A nanobody against a Eubacteriales carrier domain

The target was a carrier domain-containing protein from Eubacteriales: MEKEQIVTKLTEVIHDVLPELDEVDMHANMVNEYGVNSVSLIRLLVAAESKFDISFTDYELALSDYDSFSDIAAVIAEKLA

The starting nanobody, numbered sequentially along its chain, was: QVQLVESGGGLVQAGGSLRLSCGASGTDERIDYMGWYRQASGKQRELVASIVGDRNIKYADSVKGRFTISRDNAKNTVYLQMNSLKPEDTAVYYCKALRVTSTGIDEYWGQGTQVTVSS

Modelled complex:
């Protein structure tokens, strides 16, 4: 999967898991701007596993490891490398 | 254009320490991922350590407990503190960066810096 598609596909996943969000700033703080919590994050990451055919480790499922959706995009890009 | 410049490589005796630095220039924008890879002669390039954001850190099993990655986001600089070095750590070390944009992900590599650990 080309890196250009990662941001587009992740945005689709975000809207699937968090349909109440309209426009998403990929660099905004997820907790402060969008109210993402541990449950929402896990749902998002599980959906991303299916969308990208990847697996997250237990350490990668922690909310404290991510500030923004762009951090998640960077992790996905590394896993697909 | 973003450019990555590594420094801090050299020759060191086994058990010694080195600190690698990689500075990103050509942008004031946030770099989402920074990491270190290494390639020993005749081997494939492998991940050594990476950091996403401030706290999402990953290490290769072979370096856990000996190497520490950190970053200074104000300077777009990543560091690799290498302690208890072994001859097996001898390689060219490359810095990698990813910048996430609204339309995609830009990938950058440094030129590499040689680390040689003698017994």
């Amino acid at each position: 999967m080309e890196k250009e598609q990662i941001v587009t596909k992740l945005t689709e996943v975000i809207h699937d898991v968090l349909p109440e969000l309209d426009e998403v700033d990929m660099h905004a703080n997820m907790v402060n701007e969008y109210g993402v919590n541990s449950v929402s994050l896990i749902r998002l990451l599980v959906a991303a596993e299916s969308k990208f055919d990847i697996s997250f480790t237990d350490y990668e499922l922690a909310l404290s490891d991510y500030d923004s959706f762009s951090d998640i995009a960077a992790v996905i890009a590394e896993k697909l490398a | 254009q973003v450019q990555l410049v590594e420094s801090g490589g050299g020759l060191v005796q086994a058990g010694g320490s080195l600190r690698l630095s990689c500075g990103a220039s050509g942008t004031d924008e946030r770099i989402d991922y920074m990491g270190w890879y290494r390639q020993a002669s005749g081997k494939q390039r492998e991940l050594v350590a990476s950091i996403v954001g401030d706290r999402n850190i990953k290490y290769a099993d072979s370096v856990k407990g000996r190497f520490t990655i950190s970053r200074d986001n104000a300077k777009n600089t990543v560091y690799l503190q290498m302690n208890s070095l072994k001859p097996e750590d001898t390689a060219v070390y490359y810095c990698k960066a990813l910048r996430v944009t609204s339309t995609g992900i830009d990938e950058y590599w440094g030129q590499g810096t040689q680390v040689t650990v003698s017994s």

All structures shown here, and the effect of every sequence change, were computed rather than measured.

1. We began with Leu98Gln and Glu107Phe in the nanobody's CDR3. Leu98 had brushed the target's Lys3, Ala74 and Ala77, while Glu107 formed a salt bridge with Lys3. The variant underperformed the starting design in silico and could not be placed reliably. Losing the bridge may have mattered, but the changes were not separated.

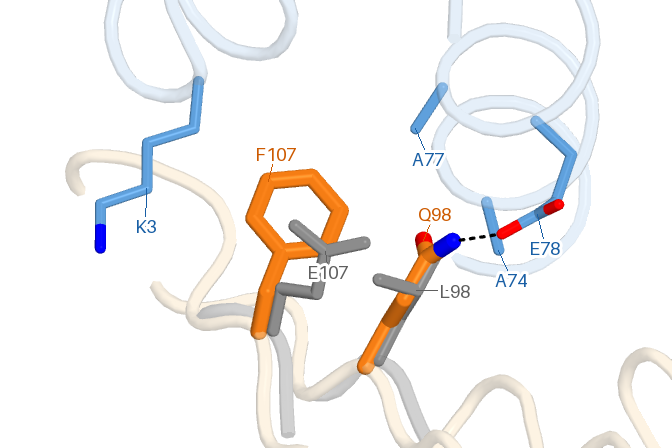
Leu98Gln and Glu107Phe near target Lys3, Ala74, Ala77 and Glu78, with old side chains gray, new ones orange and target residues blue. Each close-up shows one of several predicted models, with close polar atoms joined by dashes; the text goes by what most predictions agree on, which may be fewer bonds.

2. Arg30Lys and Asp32Leu came next, in CDR1. Arg30 had paired with the target's Asp71, and Asp32, close to that same acid, hydrogen-bonded to Ser70. The calculation disfavored the pair and gave no dependable binding mode. Leucine cannot make that side-chain hydrogen bond, which was one possible cause.

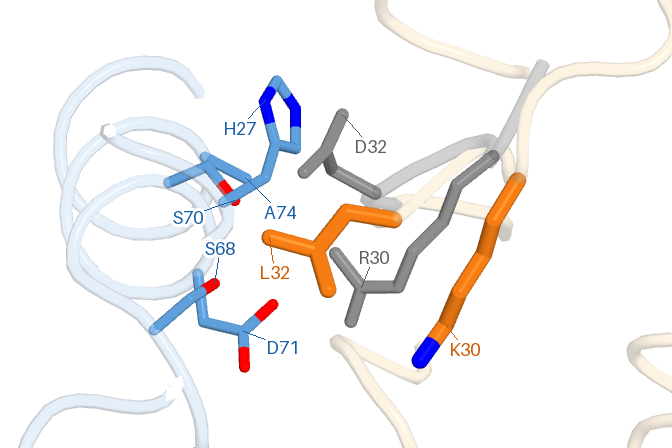
Asp32Leu and Arg30Lys, laid onto the earlier design's pose, near target His27, Ser70 and Asp71.

3. Asp28Thr altered a CDR1 residue with no lasting target contact, and Gly104Tyr a CDR3 residue that grazed the target's Lys3, Glu4 and Val7. Together they were predicted to be neutral, so the starting design remained the incumbent. Thr28 stayed clear and Tyr104 only skimmed Val7, suggesting that both were peripheral.

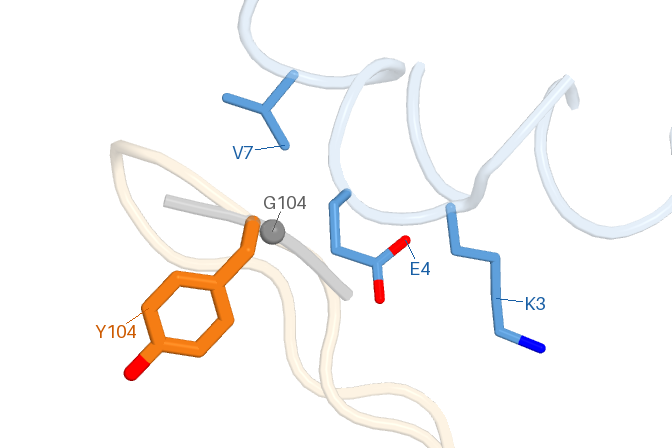
Gly104Tyr beside target Lys3, Glu4 and Val7.

4. Glu107Gly removed the CDR3 side chain that paired with the target's Lys3. This variant was expected to be a weaker binder, and its position was uncertain. The salt bridge probably helped anchor the starting design, though glycine could also have loosened the loop.

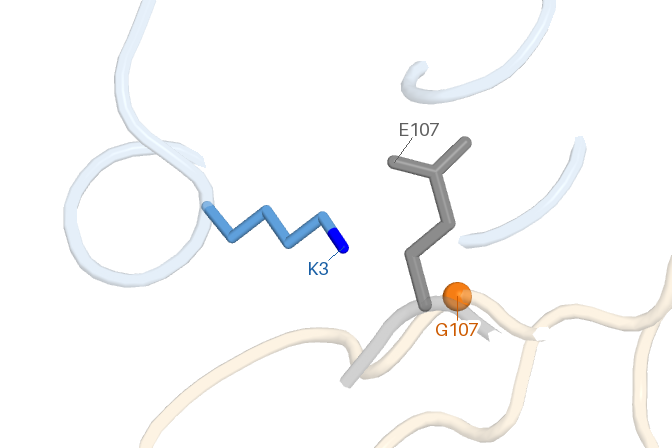
Glu107Gly opposite target Lys3.

5. Ser102Asn replaced a CDR3 serine in faint contact with the target's Val7. It was predicted to stabilize the complex greatly and became the incumbent. Asn102 lay against Met26, in a target loop, and hydrogen-bonded to its backbone. The longer amide apparently reached a partner that serine could not.

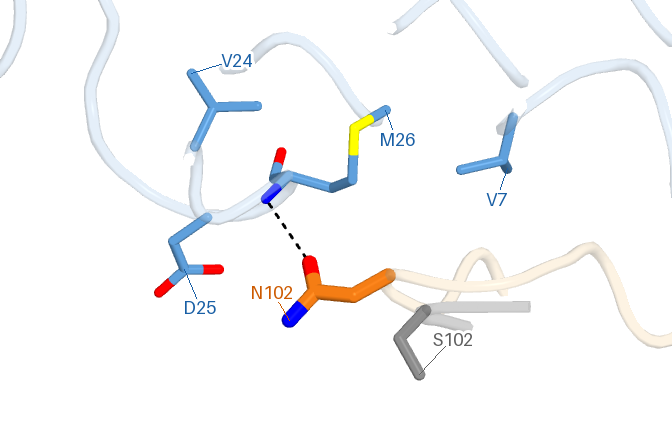
Ser102Asn among target Val7, Val24, Asp25 and Met26.

6. We then came to Tyr33Arg in CDR1 and Arg55Lys in CDR2. Tyr33 had rested on the target's Glu78, while Arg55 bonded to the Ser64 backbone and paired with Asp67. The combination was predicted to be strongly deleterious, and no reliable complex emerged. Even on this acidic surface, positive charge seemingly could not replace the ring, the guanidinium group, or both.

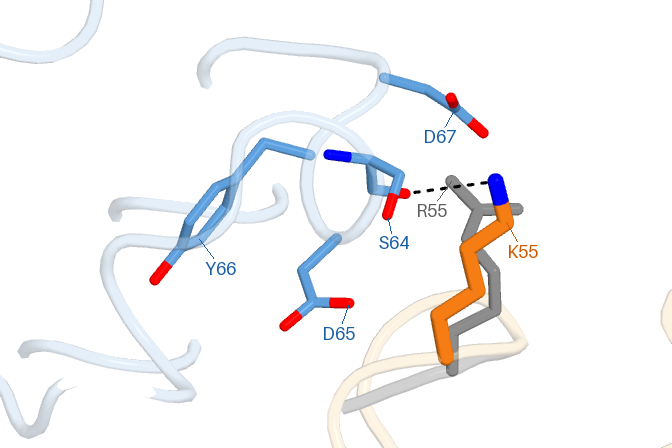
Arg55Lys near target Ser64, Asp65, Tyr66 and Asp67.

7. Val100Leu lengthened a CDR3 residue that sat against the target's Ser70 and Ala73 and made a backbone hydrogen bond to His27. The variant underperformed badly in silico, with no trustworthy placement. The site may have suited valine's compact shape better.

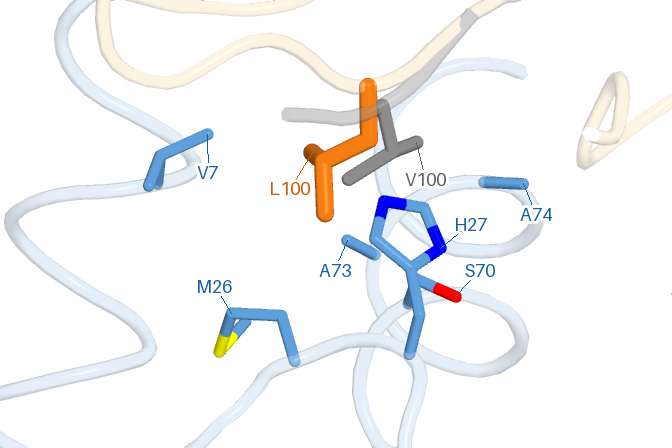
Val100Leu among target Met26, His27, Ser70 and Ala73.

8. In CDR2, Ser50Lys exchanged a serine hydrogen-bonded to the target's Glu78. The calculation strongly disfavored it and left the binding mode unresolved. Although lysine complements glutamate in charge, it was perhaps too long for a spot that serine already spanned.

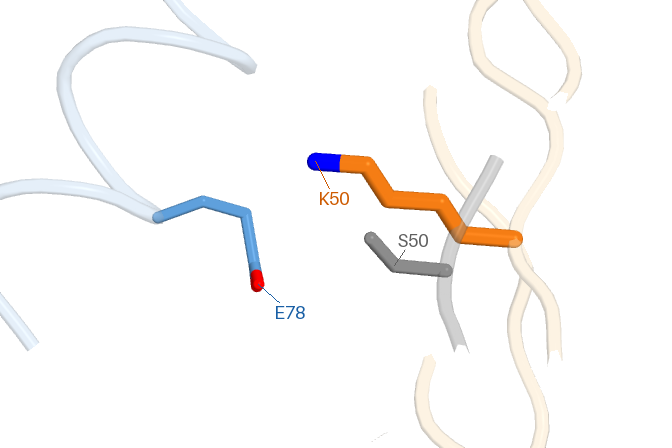
Ser50Lys facing target Glu78.

9. Asn56Met, also in CDR2, replaced a residue that only grazed the target's Glu60, Tyr66 and Val75. The variant was expected to be a stronger binder and took over as incumbent. Met56 nestled against Asp65, Tyr66, Asp71 and Val75, while the neighboring Arg55 gained a salt bridge to Asp65 and a backbone hydrogen bond to Tyr59. A flexible, nonpolar chain likely filled space that asparagine had left open.

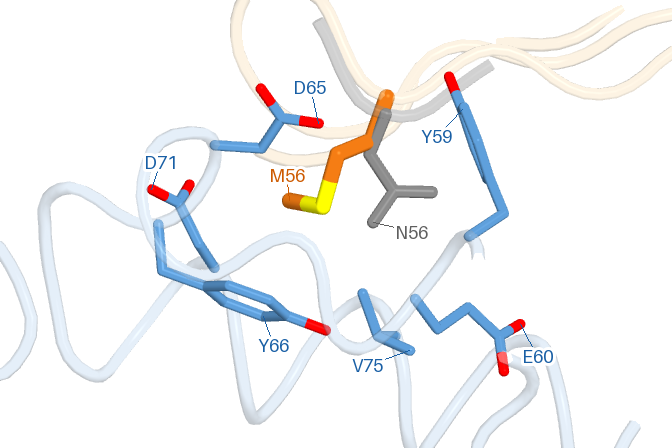
Asn56Met near target Asp65, Tyr66, Asp71 and Val75.

10. Met56Glu put an acid where methionine had contacted the target's Asp65, Tyr66, Asp71 and Val75. It was predicted to destabilize the complex severely. Glu56 lay instead against Tyr59 and Glu60, close to the negative charges of Glu60 and Asp65. Repulsion and lost nonpolar contact probably both contributed.

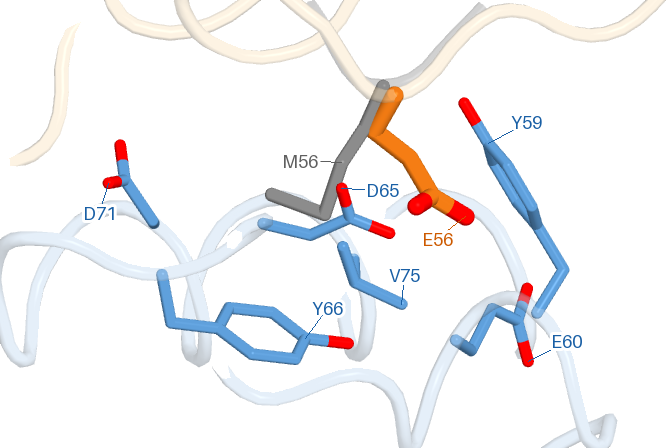
Met56Glu near target Tyr59, Glu60, Asp65 and Tyr66.

11. Asp32Thr and Asp54Arg followed, in CDR1 and CDR2. Asp32 had hydrogen-bonded to the target's His27 and Ser70 while sitting near Asp71, and Asp54 lay near Asp67. The calculation favored this variant, and it became the incumbent. Thr32 kept the Ser70 bond and fitted against Ser70 and Ala74. Arg54 took over Arg55's salt bridge to Asp67 and its bond to the Ser64 backbone. Relief of charge repulsion plausibly helped, though neither change could be credited alone.

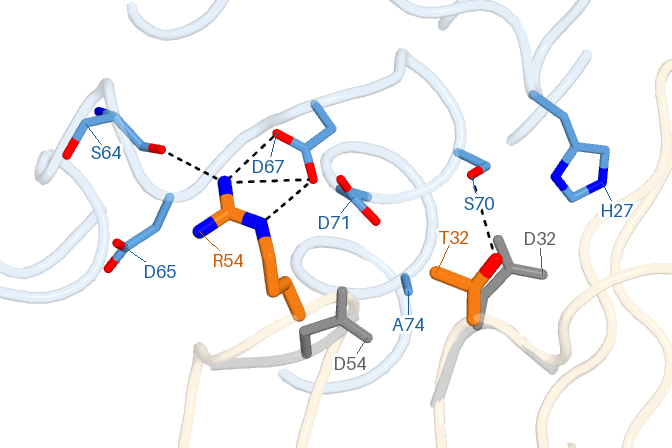
Asp32Thr and Asp54Arg near target Ser64, Asp67, Ser70, Asp71 and Ala74.

12. Arg30His changed the CDR1 arginine paired with the target's Asp71. The prediction was essentially unchanged, and the incumbent stayed. His30 merely brushed His27, while the nanobody's Val100 regained contact with Ala73. The lost bridge seemed to be worth little.

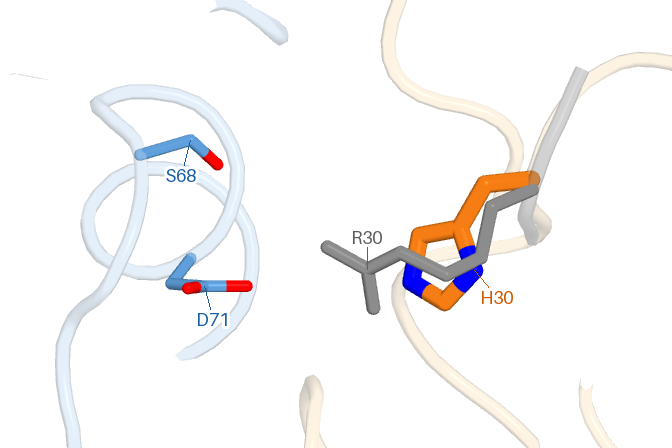
Arg30His near target Ser68 and Asp71.

13. Val100Leu returned on the current incumbent, where valine touched the target's Met26 and Ser70 and bonded through its backbone to His27. It was expected to be a much weaker binder. Leu100 kept that bond and contacted Ser70, Ala73 and Ala74, but no longer Met26. The nanobody's Thr32 lost its snug contact with Ser70, and Arg54 its bond to Ser64, so the extra bulk may have shifted the fit.

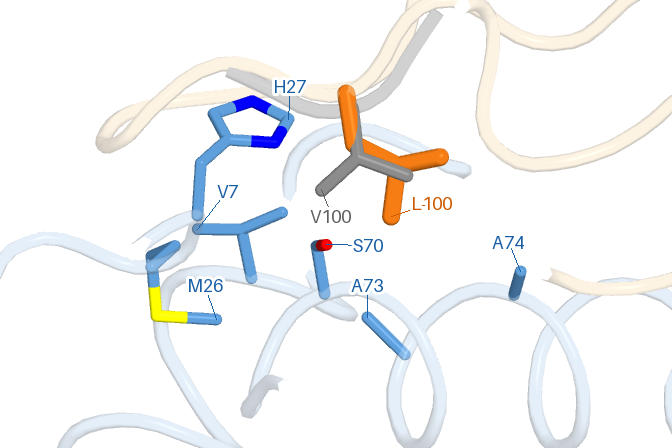
Val100Leu among target Met26, His27, Ser70, Ala73 and Ala74.

14. Thr32Ile in CDR1 was combined with Asn102Met in CDR3. Threonine had touched the target's Ala74 and bonded to Ser70, and asparagine to the Met26 backbone. The pair was predicted to be highly deleterious, with no settled pose. Each change removed a hydrogen-bonding side chain, and either might have been responsible.

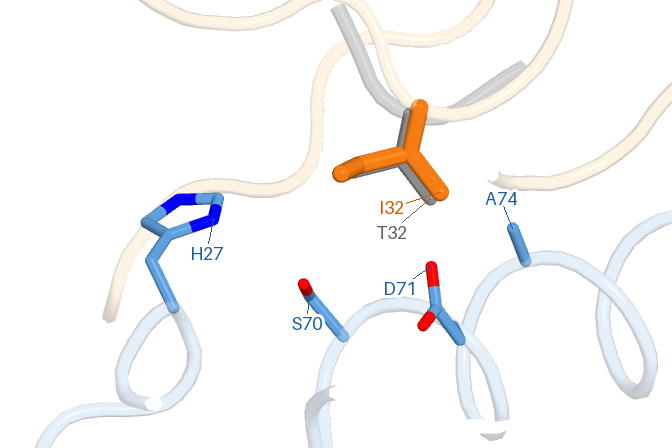
Thr32Ile near target His27, Ser70, Asp71 and Ala74.

15. Arg30Pro placed proline at the CDR1 position bridged to the target's Asp71. This was predicted to be neutral and was not carried forward. Like histidine, proline just grazed His27, and Val100 again picked up Ala73, supporting the view that this bridge was dispensable.

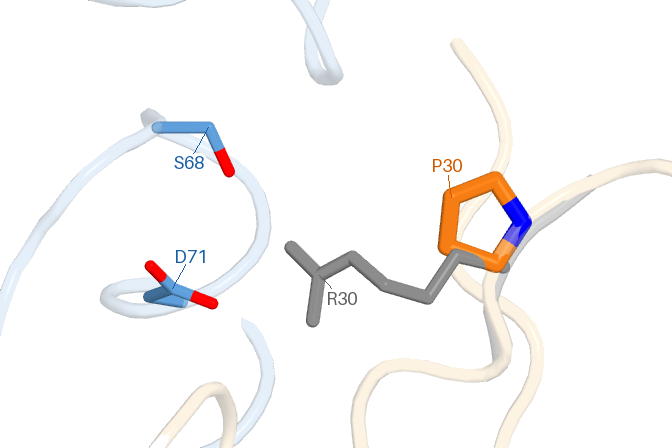
Arg30Pro near target Ser68 and Asp71.

16. Met56Lys in CDR2 came with Val100Thr in CDR3. Methionine had lain against the target's Asp65, Tyr66, Asp71 and Val75, and valine against Met26 and Ser70. The variant underperformed by a wide margin in silico. Lys56 paired with Asp65 and bonded to the Tyr59 and Ala62 backbones, but left Asp71 and Val75. Thr100 lost Met26, and Thr32 lost its Ser70 hydrogen bond. The new polar contacts apparently could not offset these losses.

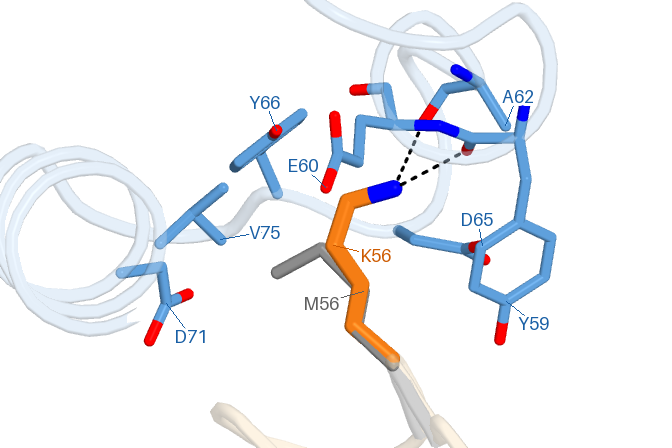
Met56Lys near target Tyr59, Ala62, Asp65, Tyr66 and Val75.

17. Arg55Pro in CDR2 accompanied Leu98Phe in CDR3. Arg55 had bonded to the target's Tyr59 and Ser64 and paired with Asp65, whereas Leu98 only skimmed Ala77. The calculation disfavored the result. Phe98 reached Lys3, Ala74, Ala77 and Glu78, but Pro55 kept only glancing contacts, and Thr32 lost its Ser70 bond. Proline lacks both the charge and a backbone NH, which may have mattered, although the ring could also have displaced its neighbors.

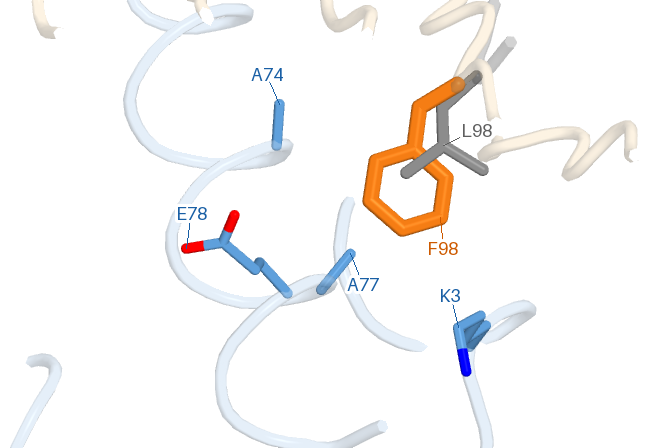
Leu98Phe near target Lys3, Ala74, Ala77 and Glu78.

18. Gly53Pro and Gly104Asn replaced glycines in CDR2 and CDR3, the first lightly touching the target's Asp71 and the second Glu4 and Val7. They were predicted to destabilize the complex markedly. Pro53 grazed Asp65 and Asp71, and Asn104 leaned on Glu4, while Thr32 lost Ser70 and Val52 lost Ala74. Since position 104 had earlier accepted tyrosine, backbone strain from proline was the likelier cause, though it was not isolated.

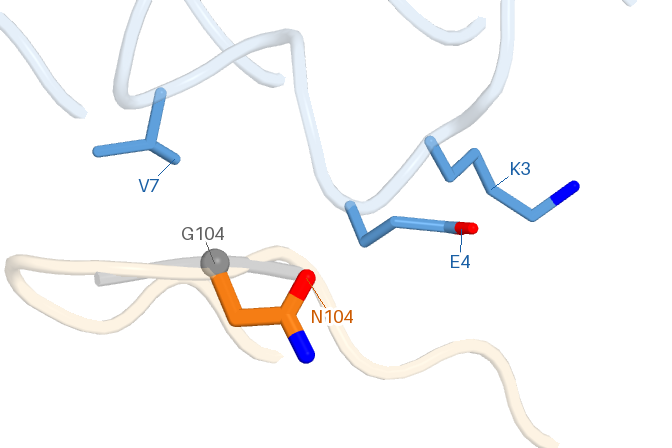
Gly104Asn beside target Lys3, Glu4 and Val7.

The best design overall was variant 11, carrying Asp32Thr, Asp54Arg, Asn56Met and Ser102Asn. It had a confidently modeled interface and was expected to be a much stronger binder than the starting nanobody.

Its sequence was: QVQLVESGGGLVQAGGSLRLSCGASGTDERITYMGWYRQASGKQRELVASIVGRRMIKYADSVKGRFTISRDNAKNTVYLQMNSLKPEDTAVYYCKALRVTNTGIDEYWGQGTQVTVSS

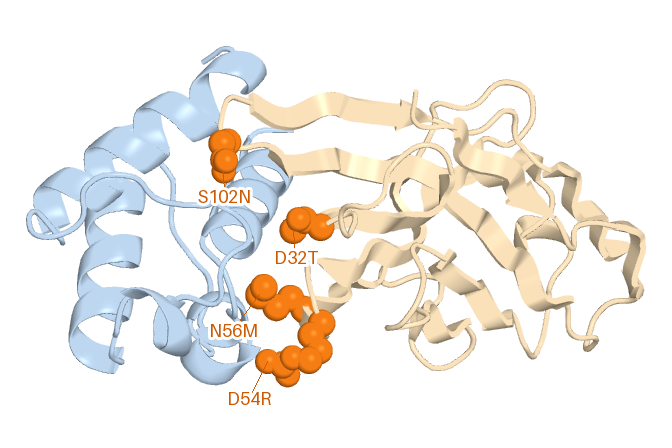
The whole final complex, with the target pale blue, the nanobody pale orange and the side chains that differ from the start as orange spheres.

In CDR2, the predictions favored arginines at 54 and 55 facing the target's Asp67 and Asp65, a nonpolar methionine at 56 against Tyr66 and Val75, and a small serine at 50 for Glu78. In CDR1, they favored a small, uncharged hydrogen-bonding residue at 32 for the target's Ser70. In CDR3, they favored a compact valine at 100 and an asparagine at 102, holding the target's Met26–His27 backbone. The nanobody's Tyr33, Val52, Lys58 and Ile105 added contacts but were never changed alone. Position 30 was tolerant, and Glu107 mattered in the starting design, though its bridge was absent from the final model.

The predictions argued against an acid at 56, extra bulk at 50 or 100 and, less certainly, proline at 53 or 55 and purely nonpolar side chains at 32 or 102. On this acidic target, they favored positive charge only where it fitted without costing close nonpolar contact or existing hydrogen bonds.